# A helical minibinder against a universal stress protein

The target is a universal stress protein from Rhodospirillales, possibly a single domain of it. The starting design, a 63-residue minibinder, lays two helices against a target helix, an adjoining proline-rich loop and a nearby histidine.

Target sequence: MFKTIVVPTDGSVHSKKAIDLAADIADKYDARLIIVHVLMRHASESELEAVCKEIKMPESLAKKFEEMREAFVEMATASPEPGPLFISVPDEILIEVGNLILENARLRAESNGAKDITTQILDGAPAEKIIAIAEKENANLIVMGSRGLGNLAGLLMGSVSHKVSHLSSCTCVTVK

Starting binder: MSRRTKLRIFKEIKKQVKKDIREVRRYRDFMDDDEAERMLDNYSRLLRLARRFIAKLEREIRQ

Predicted structure:
Amino acid sequence: MFKTIVVPTDGSVHSKKAIDLAADIADKYDARLIIVHVLMRHASESELEAVCKEIKMPESLAKKFEEMREAFVEMATASPEPGPLFISVPDEILIEVGNLILENARLRAESNGAKDITTQILDGAPAEKIIAIAEKENANLIVMGSRGLGNLAGLLMGSVSHKVSHLSSCTCVTVK
Amino acid sequence: MSRRTKLRIFKEIKKQVKKDIREVRRYRDFMDDDEAERMLDNYSRLLRLARRFIAKLEREIRQ
């Protein structure tokens, strides 16, 4: 019997599928649904591109994000040192995007029958924070997408869902 | 983008990179050592680049 369900989301297709499943289970078991988003502090250029494609942002936020992305590309192009360069996204932008992701997830969960919904932004290492909130809230189930925004092209389970599945004492479902 | 808009954005990036460096150092004991080193290396590179662009733009605006 499930009483409390944690569902992480990054706005990706797989996380939306995870929301749908978690909400359906929450409706059937009259469970509390906790939707969490871990701030995407260490996005690569490809992950930033994926955010722009997957997440419908208001025009003002999209402009801020694009200006920041352009500045990053300019710096990366000018870098004398080899190897990948991960962008540092300003907190204001991360929080605005996170709030948008969570609001869309809440509406999606409500449309799938969930009634007792809490949303929360988390900040830190994603797998660690997901496990910690599940423990803190005595969750019976964690429902995750198999891949996130950074793994849209891959066929393998994302590193976050892999870590959570291996390290959590809570039952985990990975949605493909 | 205007030079003033670029300057503001690079200053925002520099500010955030400094915060990110402090957070990695503060929470290093809870991180894999190799991961922490990669993040600090990345942020050090970004900080140097942001400072270079800020200095260049400030000179251009003064002229």

Every structure and outcome here comes from computation rather than a laboratory assay. Substitutions are always in the binder, and the residues they contact are the target's. Each mutant carries several substitutions, so individual causes can only be inferred.

## The two helices and the loop between them

The first mutant changes phenylalanine 30 to lysine and alanine 50 to phenylalanine, and is a far poorer predicted binder. No reliable pose emerges. Binder Phe30 had no steady contact, while Ala50 grazed target Met75, where a ring may be hard to accommodate.

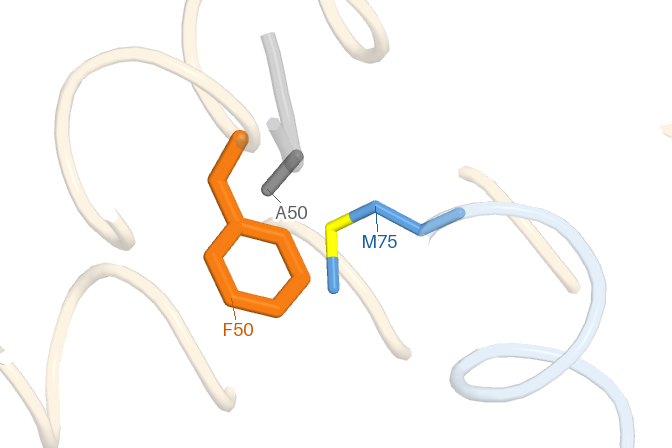
Alanine 50 to phenylalanine beside Met75, with the old side chain gray, the new one orange and the target's residues blue. These views use one predicted model apiece and draw its polar contacts as dashes; a bond that most other predictions lack is treated as absent in the text.

Glutamine 16 to aspartate, aspartate 20 to asparagine and leucine 46 to methionine together give a predicted loss. Binder Gln16 hydrogen-bonded to target Asp91, whereas aspartate brings a like charge close, probably unfavorably. Asn20 keeps its bond to target Ser88, and Met46 still touches target Phe72.

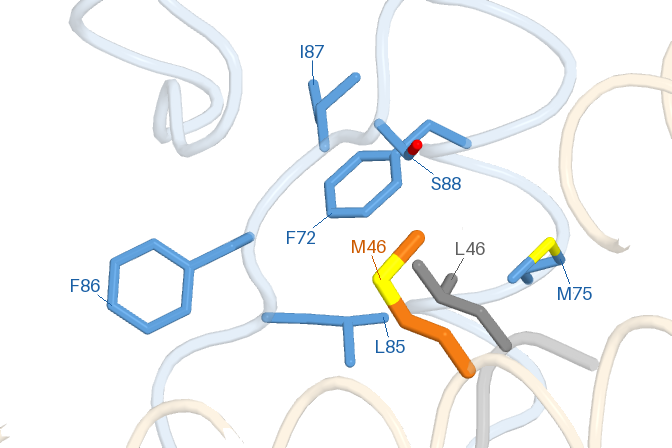
Leucine 46 to methionine, with target Phe72, Met75 and Leu85 through Ser88.

With threonine 5 to lysine, glutamate 23 to histidine and phenylalanine 30 to histidine, the design comes out ahead in the prediction and becomes the running best. Binder Lys5 forms a salt bridge with target Glu67, despite nearby Lys63. Positions 23 and 30 previously had no steady partners. Now His23 hydrogen-bonds to target His42 and Asp123, and His30 rests on target Ala125 and Glu128, plausibly helping by widening the interface.

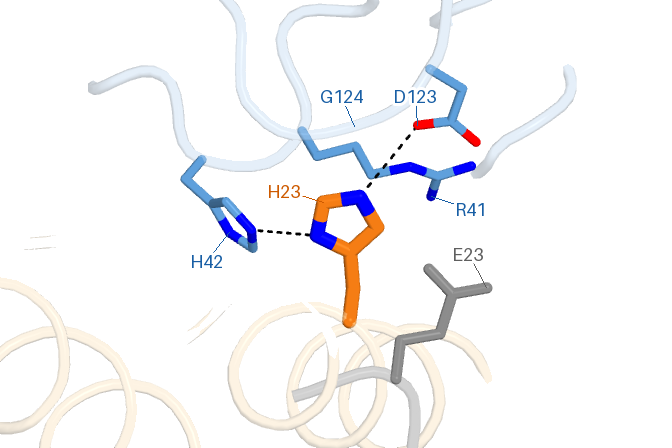
Glutamate 23 to histidine, with target Arg41, His42, Asp123 and Gly124.

Changing lysine 5 to arginine, glutamine 16 to arginine and leucine 49 to tyrosine brings a large predicted loss. Position 5 gives up its salt bridge, and Arg16 bonds to target Ser88 instead of Asp91. Tyr49 reaches the backbone of target Glu81 while binder Arg45 loses part of its hold on that loop, suggesting crowding.

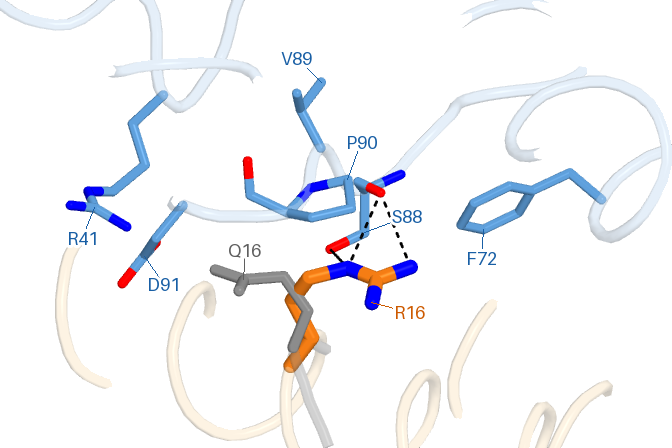
Glutamine 16 to arginine, with target Arg41, Phe72 and Ser88 through Asp91.

## Contacts along the target's loops

A mutant with tyrosine 27 to asparagine, asparagine 42 to glutamate and leucine 49 to alanine is expected to be a weaker binder. Binder Asn27 gains a backbone bond to target Ala125 but loses the ring's contact with Lys129. Binder Glu42 drops the bond to target Phe86's backbone, perhaps because a carboxylate cannot donate hydrogen as an amide does. Ala49 keeps target Met75 but misses Ser79.

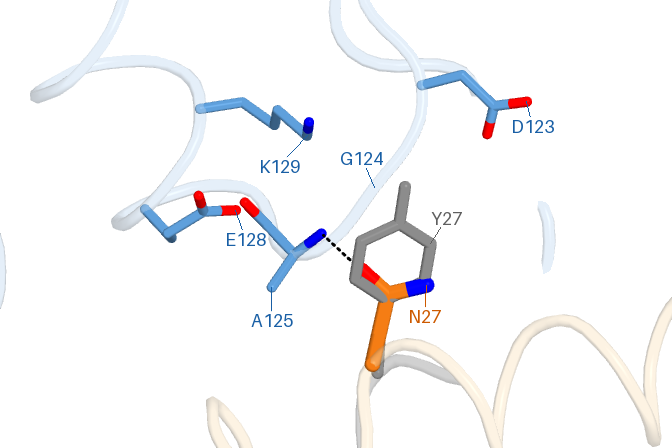
Tyrosine 27 to asparagine, with target Asp123, Gly124, Ala125, Glu128 and Lys129.

Isoleucine 13 to serine, arginine 48 to methionine and arginine 52 to histidine leave the prediction essentially unchanged, and are not kept. Position 13 loses its packing against target Phe72 and Met75, position 48 its salt bridge to Glu81, and position 52 a glancing contact with Pro80. These contacts may be dispensable, or offset by new packing elsewhere.

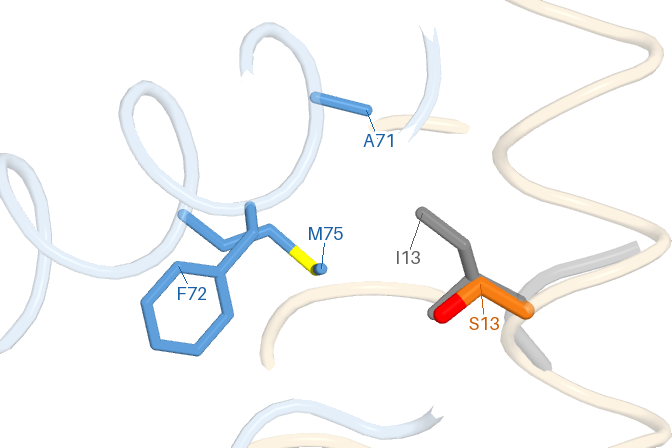
Isoleucine 13 to serine, with target Ala71, Phe72 and Met75.

Combining tyrosine 27 to glycine, leucine 46 to tyrosine and leucine 49 to phenylalanine puts the design far behind in the prediction. Glycine, which tends to destabilize helices, abandons target Gly124, Ala125 and Lys129, and binder His23 loses both hydrogen bonds. The two new rings largely repeat the leucines' contacts around target Phe72 and Met75, so their bulk seems to buy little.

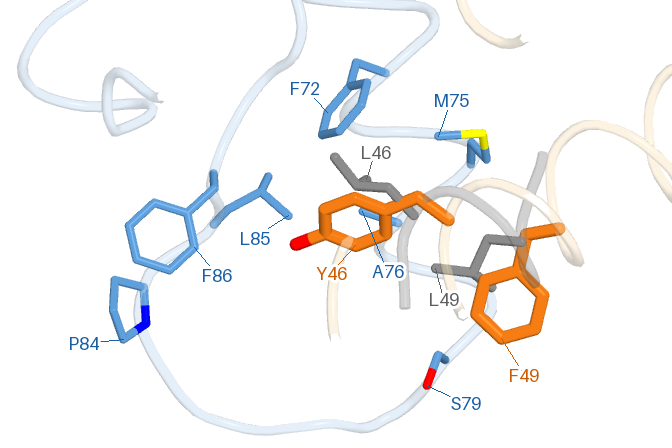
Leucine 46 to tyrosine and leucine 49 to phenylalanine, with target Phe72, Met75, Ser79 and Leu85.

## Side chains facing the target helix and its neighboring loop

Methionine 1 to asparagine, tyrosine 27 to serine and phenylalanine 53 to isoleucine make a poorer predicted binder. Asn1 leaves target Glu67, and Ser27 finds no steady partner. Binder Phe53 covered target Glu74, Met75 and Ala78, but isoleucine reaches only Met75. Lost packing surface is a likely cause.

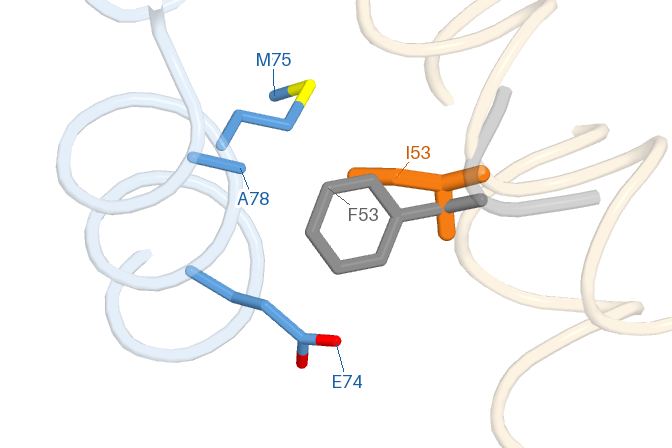
Phenylalanine 53 to isoleucine, with target Glu74, Met75 and Ala78.

The mutant carrying phenylalanine 10 to glutamate, glutamine 16 to isoleucine and leucine 46 to isoleucine is expected to bind much more weakly. It has no dependable pose to inspect. Glutamate would place a charge against nonpolar target Ala71 and Met75, and isoleucine cannot reproduce Gln16's hydrogen bonds to target Asp91. Ile46 changes the shape of a side chain that met target Phe72 and Leu85.

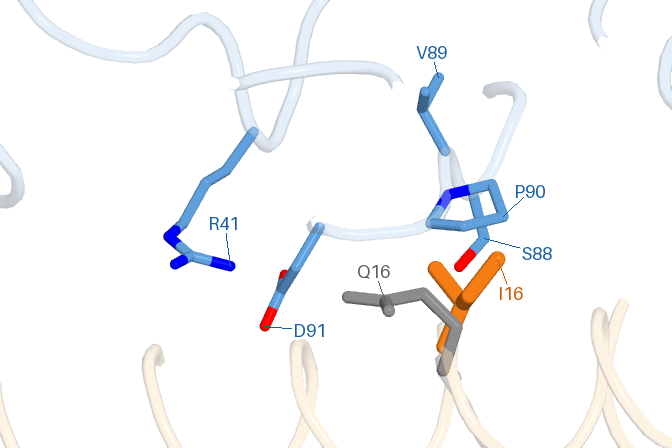
Glutamine 16 to isoleucine, laid onto the earlier pose, with target Arg41 and Ser88 through Asp91.

Phenylalanine 10 to isoleucine with arginine 45 to leucine yields a predicted gain and a new running best. Binder Ile10 retains target Ala71 and Met75 with less bulk, and binder Met1 and Lys6 add packing along that helix. Leu45 lies against target Glu81, Gly83 and Pro84, surrendering arginine's salt bridge and backbone bonds. The contacts do not clearly explain the gain.

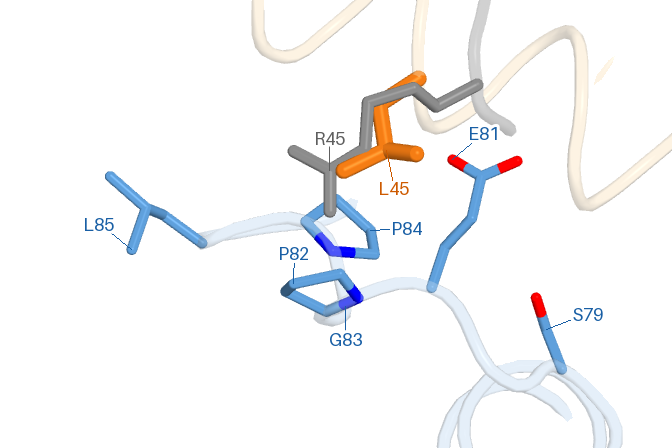
Arginine 45 to leucine, with target Ser79 and Glu81 through Leu85.

Valine 17 to threonine, leucine 45 to arginine and leucine 49 to valine produce a better predicted binder, which takes over as the running best. The restored Arg45 bonds to the backbone of target Pro82 and Pro84, so leucine was not needed there. Compact Val49 meets target Met75, Ser79, Glu81 and Leu85, perhaps letting the loop settle more closely. Thr17, like valine, only brushes target Ser88.

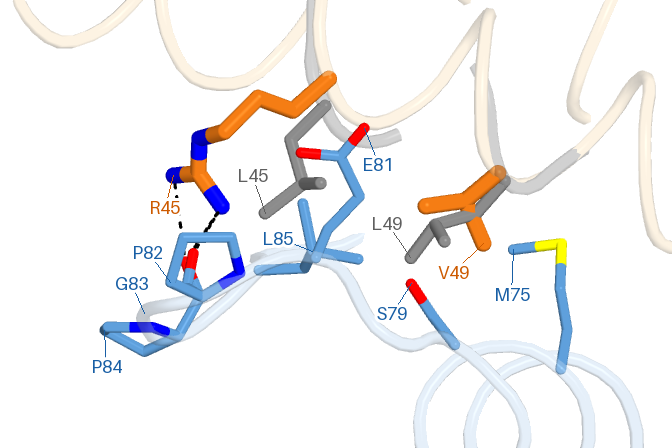
Leucine 45 to arginine and leucine 49 to valine, with target Met75, Ser79 and Glu81 through Leu85.

## Around target His42, Glu67 and Met75

Substituting glutamate 12 to valine, aspartate 20 to asparagine and tyrosine 43 to tryptophan causes a large predicted loss. The pose shifts, and position 12 moves from target Pro90 to Ala71. Neutral Asn20 forfeits a salt bridge to target Arg41, while Trp43 loses tyrosine's hydrogen bond to target His42 and packing on Phe86. These polar contacts may help set the binder's orientation.

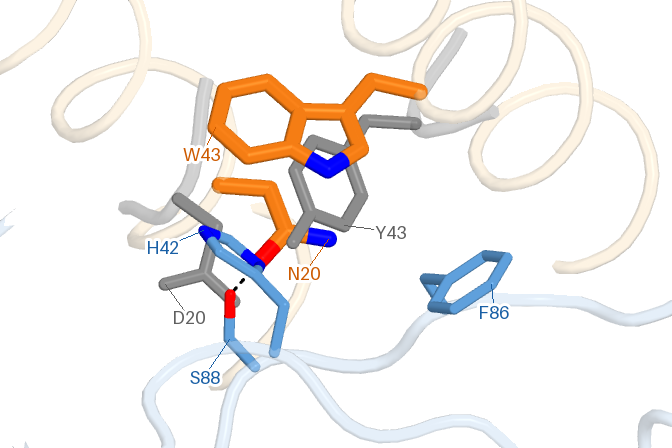
Aspartate 20 to asparagine and tyrosine 43 to tryptophan, the old binder laid onto the new pose, with target His42, Phe86 and Ser88.

The prediction stays about level for isoleucine 9 to leucine with methionine 31 to phenylalanine, so the running best stands. Leu9 adds target Met68 to its contacts with Glu67 and Ala71. Position 31, formerly skimming target His42, now meets Ala125. The added packing brings no evident benefit.

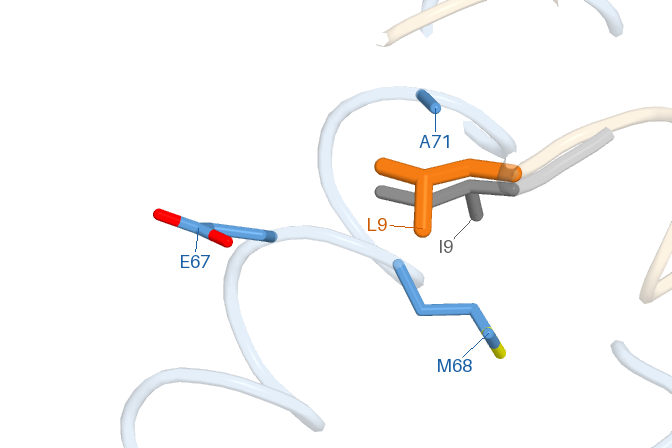
Isoleucine 9 to leucine, with target Glu67, Met68 and Ala71.

A design with methionine 1 to proline, arginine 48 to alanine and arginine 52 to leucine comes out behind in the prediction. Pro1 still touches target Glu67, but positions 48 and 52 release Glu81 and Pro80. Since both arginines were replaced earlier without a net cost, binder His23's lost bond to target Asp123 may also matter.

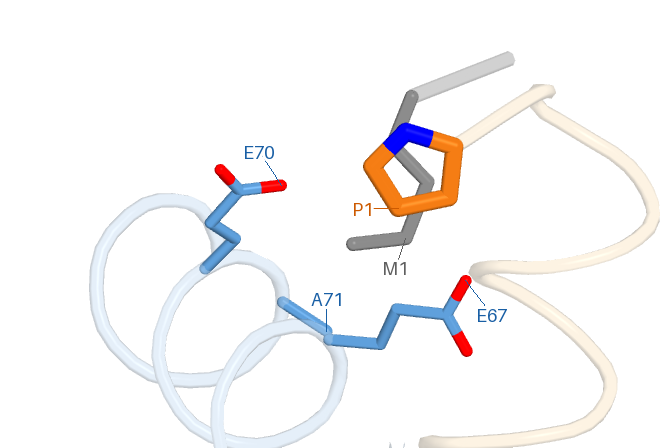
Methionine 1 to proline, with target Glu67, Glu70 and Ala71.

Histidine 23 to glutamine, valine 24 to isoleucine and asparagine 42 to glutamate are together expected to weaken binding. Gln23 loses histidine's bonds to target His42 and Asp123, and Ile24 loses a faint contact with His42. Binder Glu42 bonds to target His42, which apparently fails to compensate for these losses and its missing bond to Phe86's backbone.

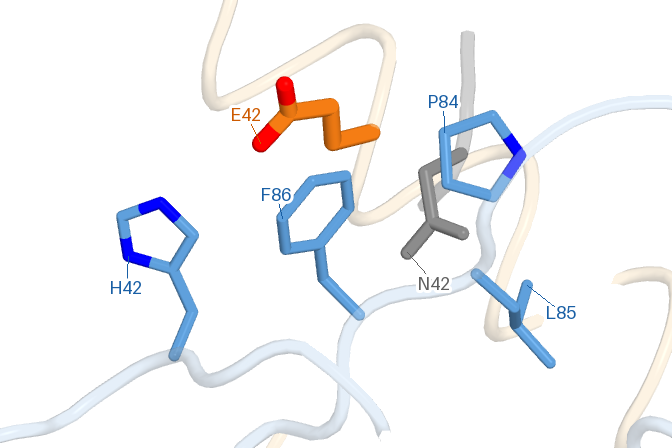
Asparagine 42 to glutamate, with target His42, Pro84, Leu85 and Phe86.

Methionine 31 to leucine, arginine 45 to methionine and alanine 50 to phenylalanine give a much poorer predicted binder. Leu31 merely grazes target Lys163. Met45 keeps target Leu85 but loses the backbone bonds, though an earlier mutant gained without them. Phe50 presses against target Met75 and now appears in two large losses, making its bulk a suspect.

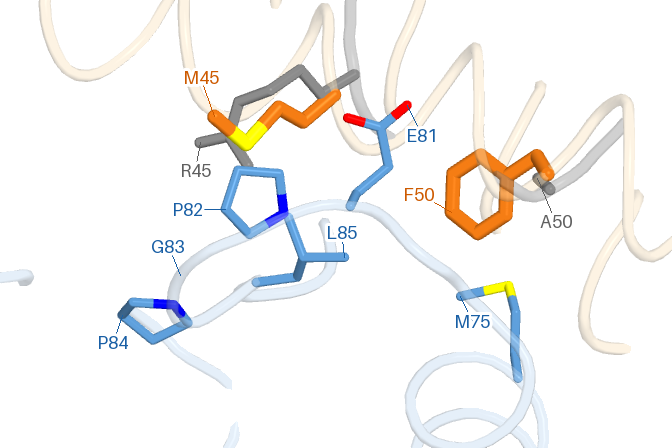
Arginine 45 to methionine and alanine 50 to phenylalanine, with target Met75 and Glu81 through Leu85.

## What the target wants from a binder

The best design carries Lys5, Ile10, Thr17, His23, His30 and Val49 in place of the starting residues. It is a far better predicted binder than the start, with a confidently modelled interface.

Final binder: MSRRKKLRIIKEIKKQTKKDIRHVRRYRDHMDDDEAERMLDNYSRLLRVARRFIAKLEREIRQ

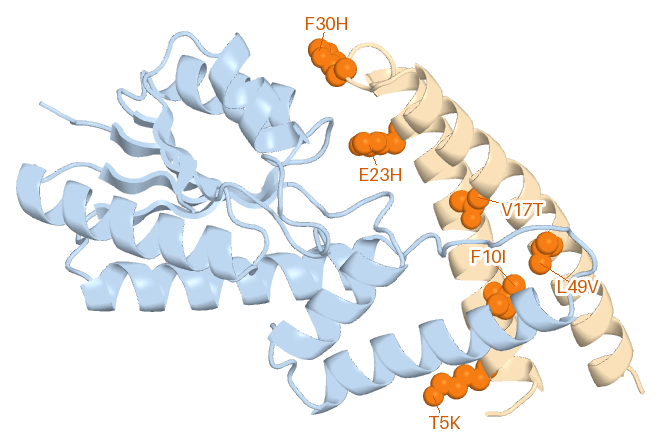
The final complex, target pale blue and binder pale orange, with side chains that differ from the start as orange spheres.

Around target Ala71, Phe72 and Met75, the predictions favor moderately sized nonpolar side chains at binder positions 10, 46 and 49, a small one at 50 and a ring at 53. Lysines at 5 and 6 complement target Glu67 and Glu74.

The target's loops favor specific polar partners: binder Gln16 for Asp91, Asp20 for Arg41 and Ser88, His23 for His42 and Asp123, Tyr43 for His42, and Asn42 and Arg45 for exposed backbone. Binder Tyr27 and His30 extend coverage toward target Ala125, Glu128 and Lys129. Positions 9, 13 and 45 appear more tolerant.

With the caveat that no substitution was tested alone, the predictions argue against acids at binder positions 10, 16 and 42, rings at 46, 49 and 50, and small side chains at 27.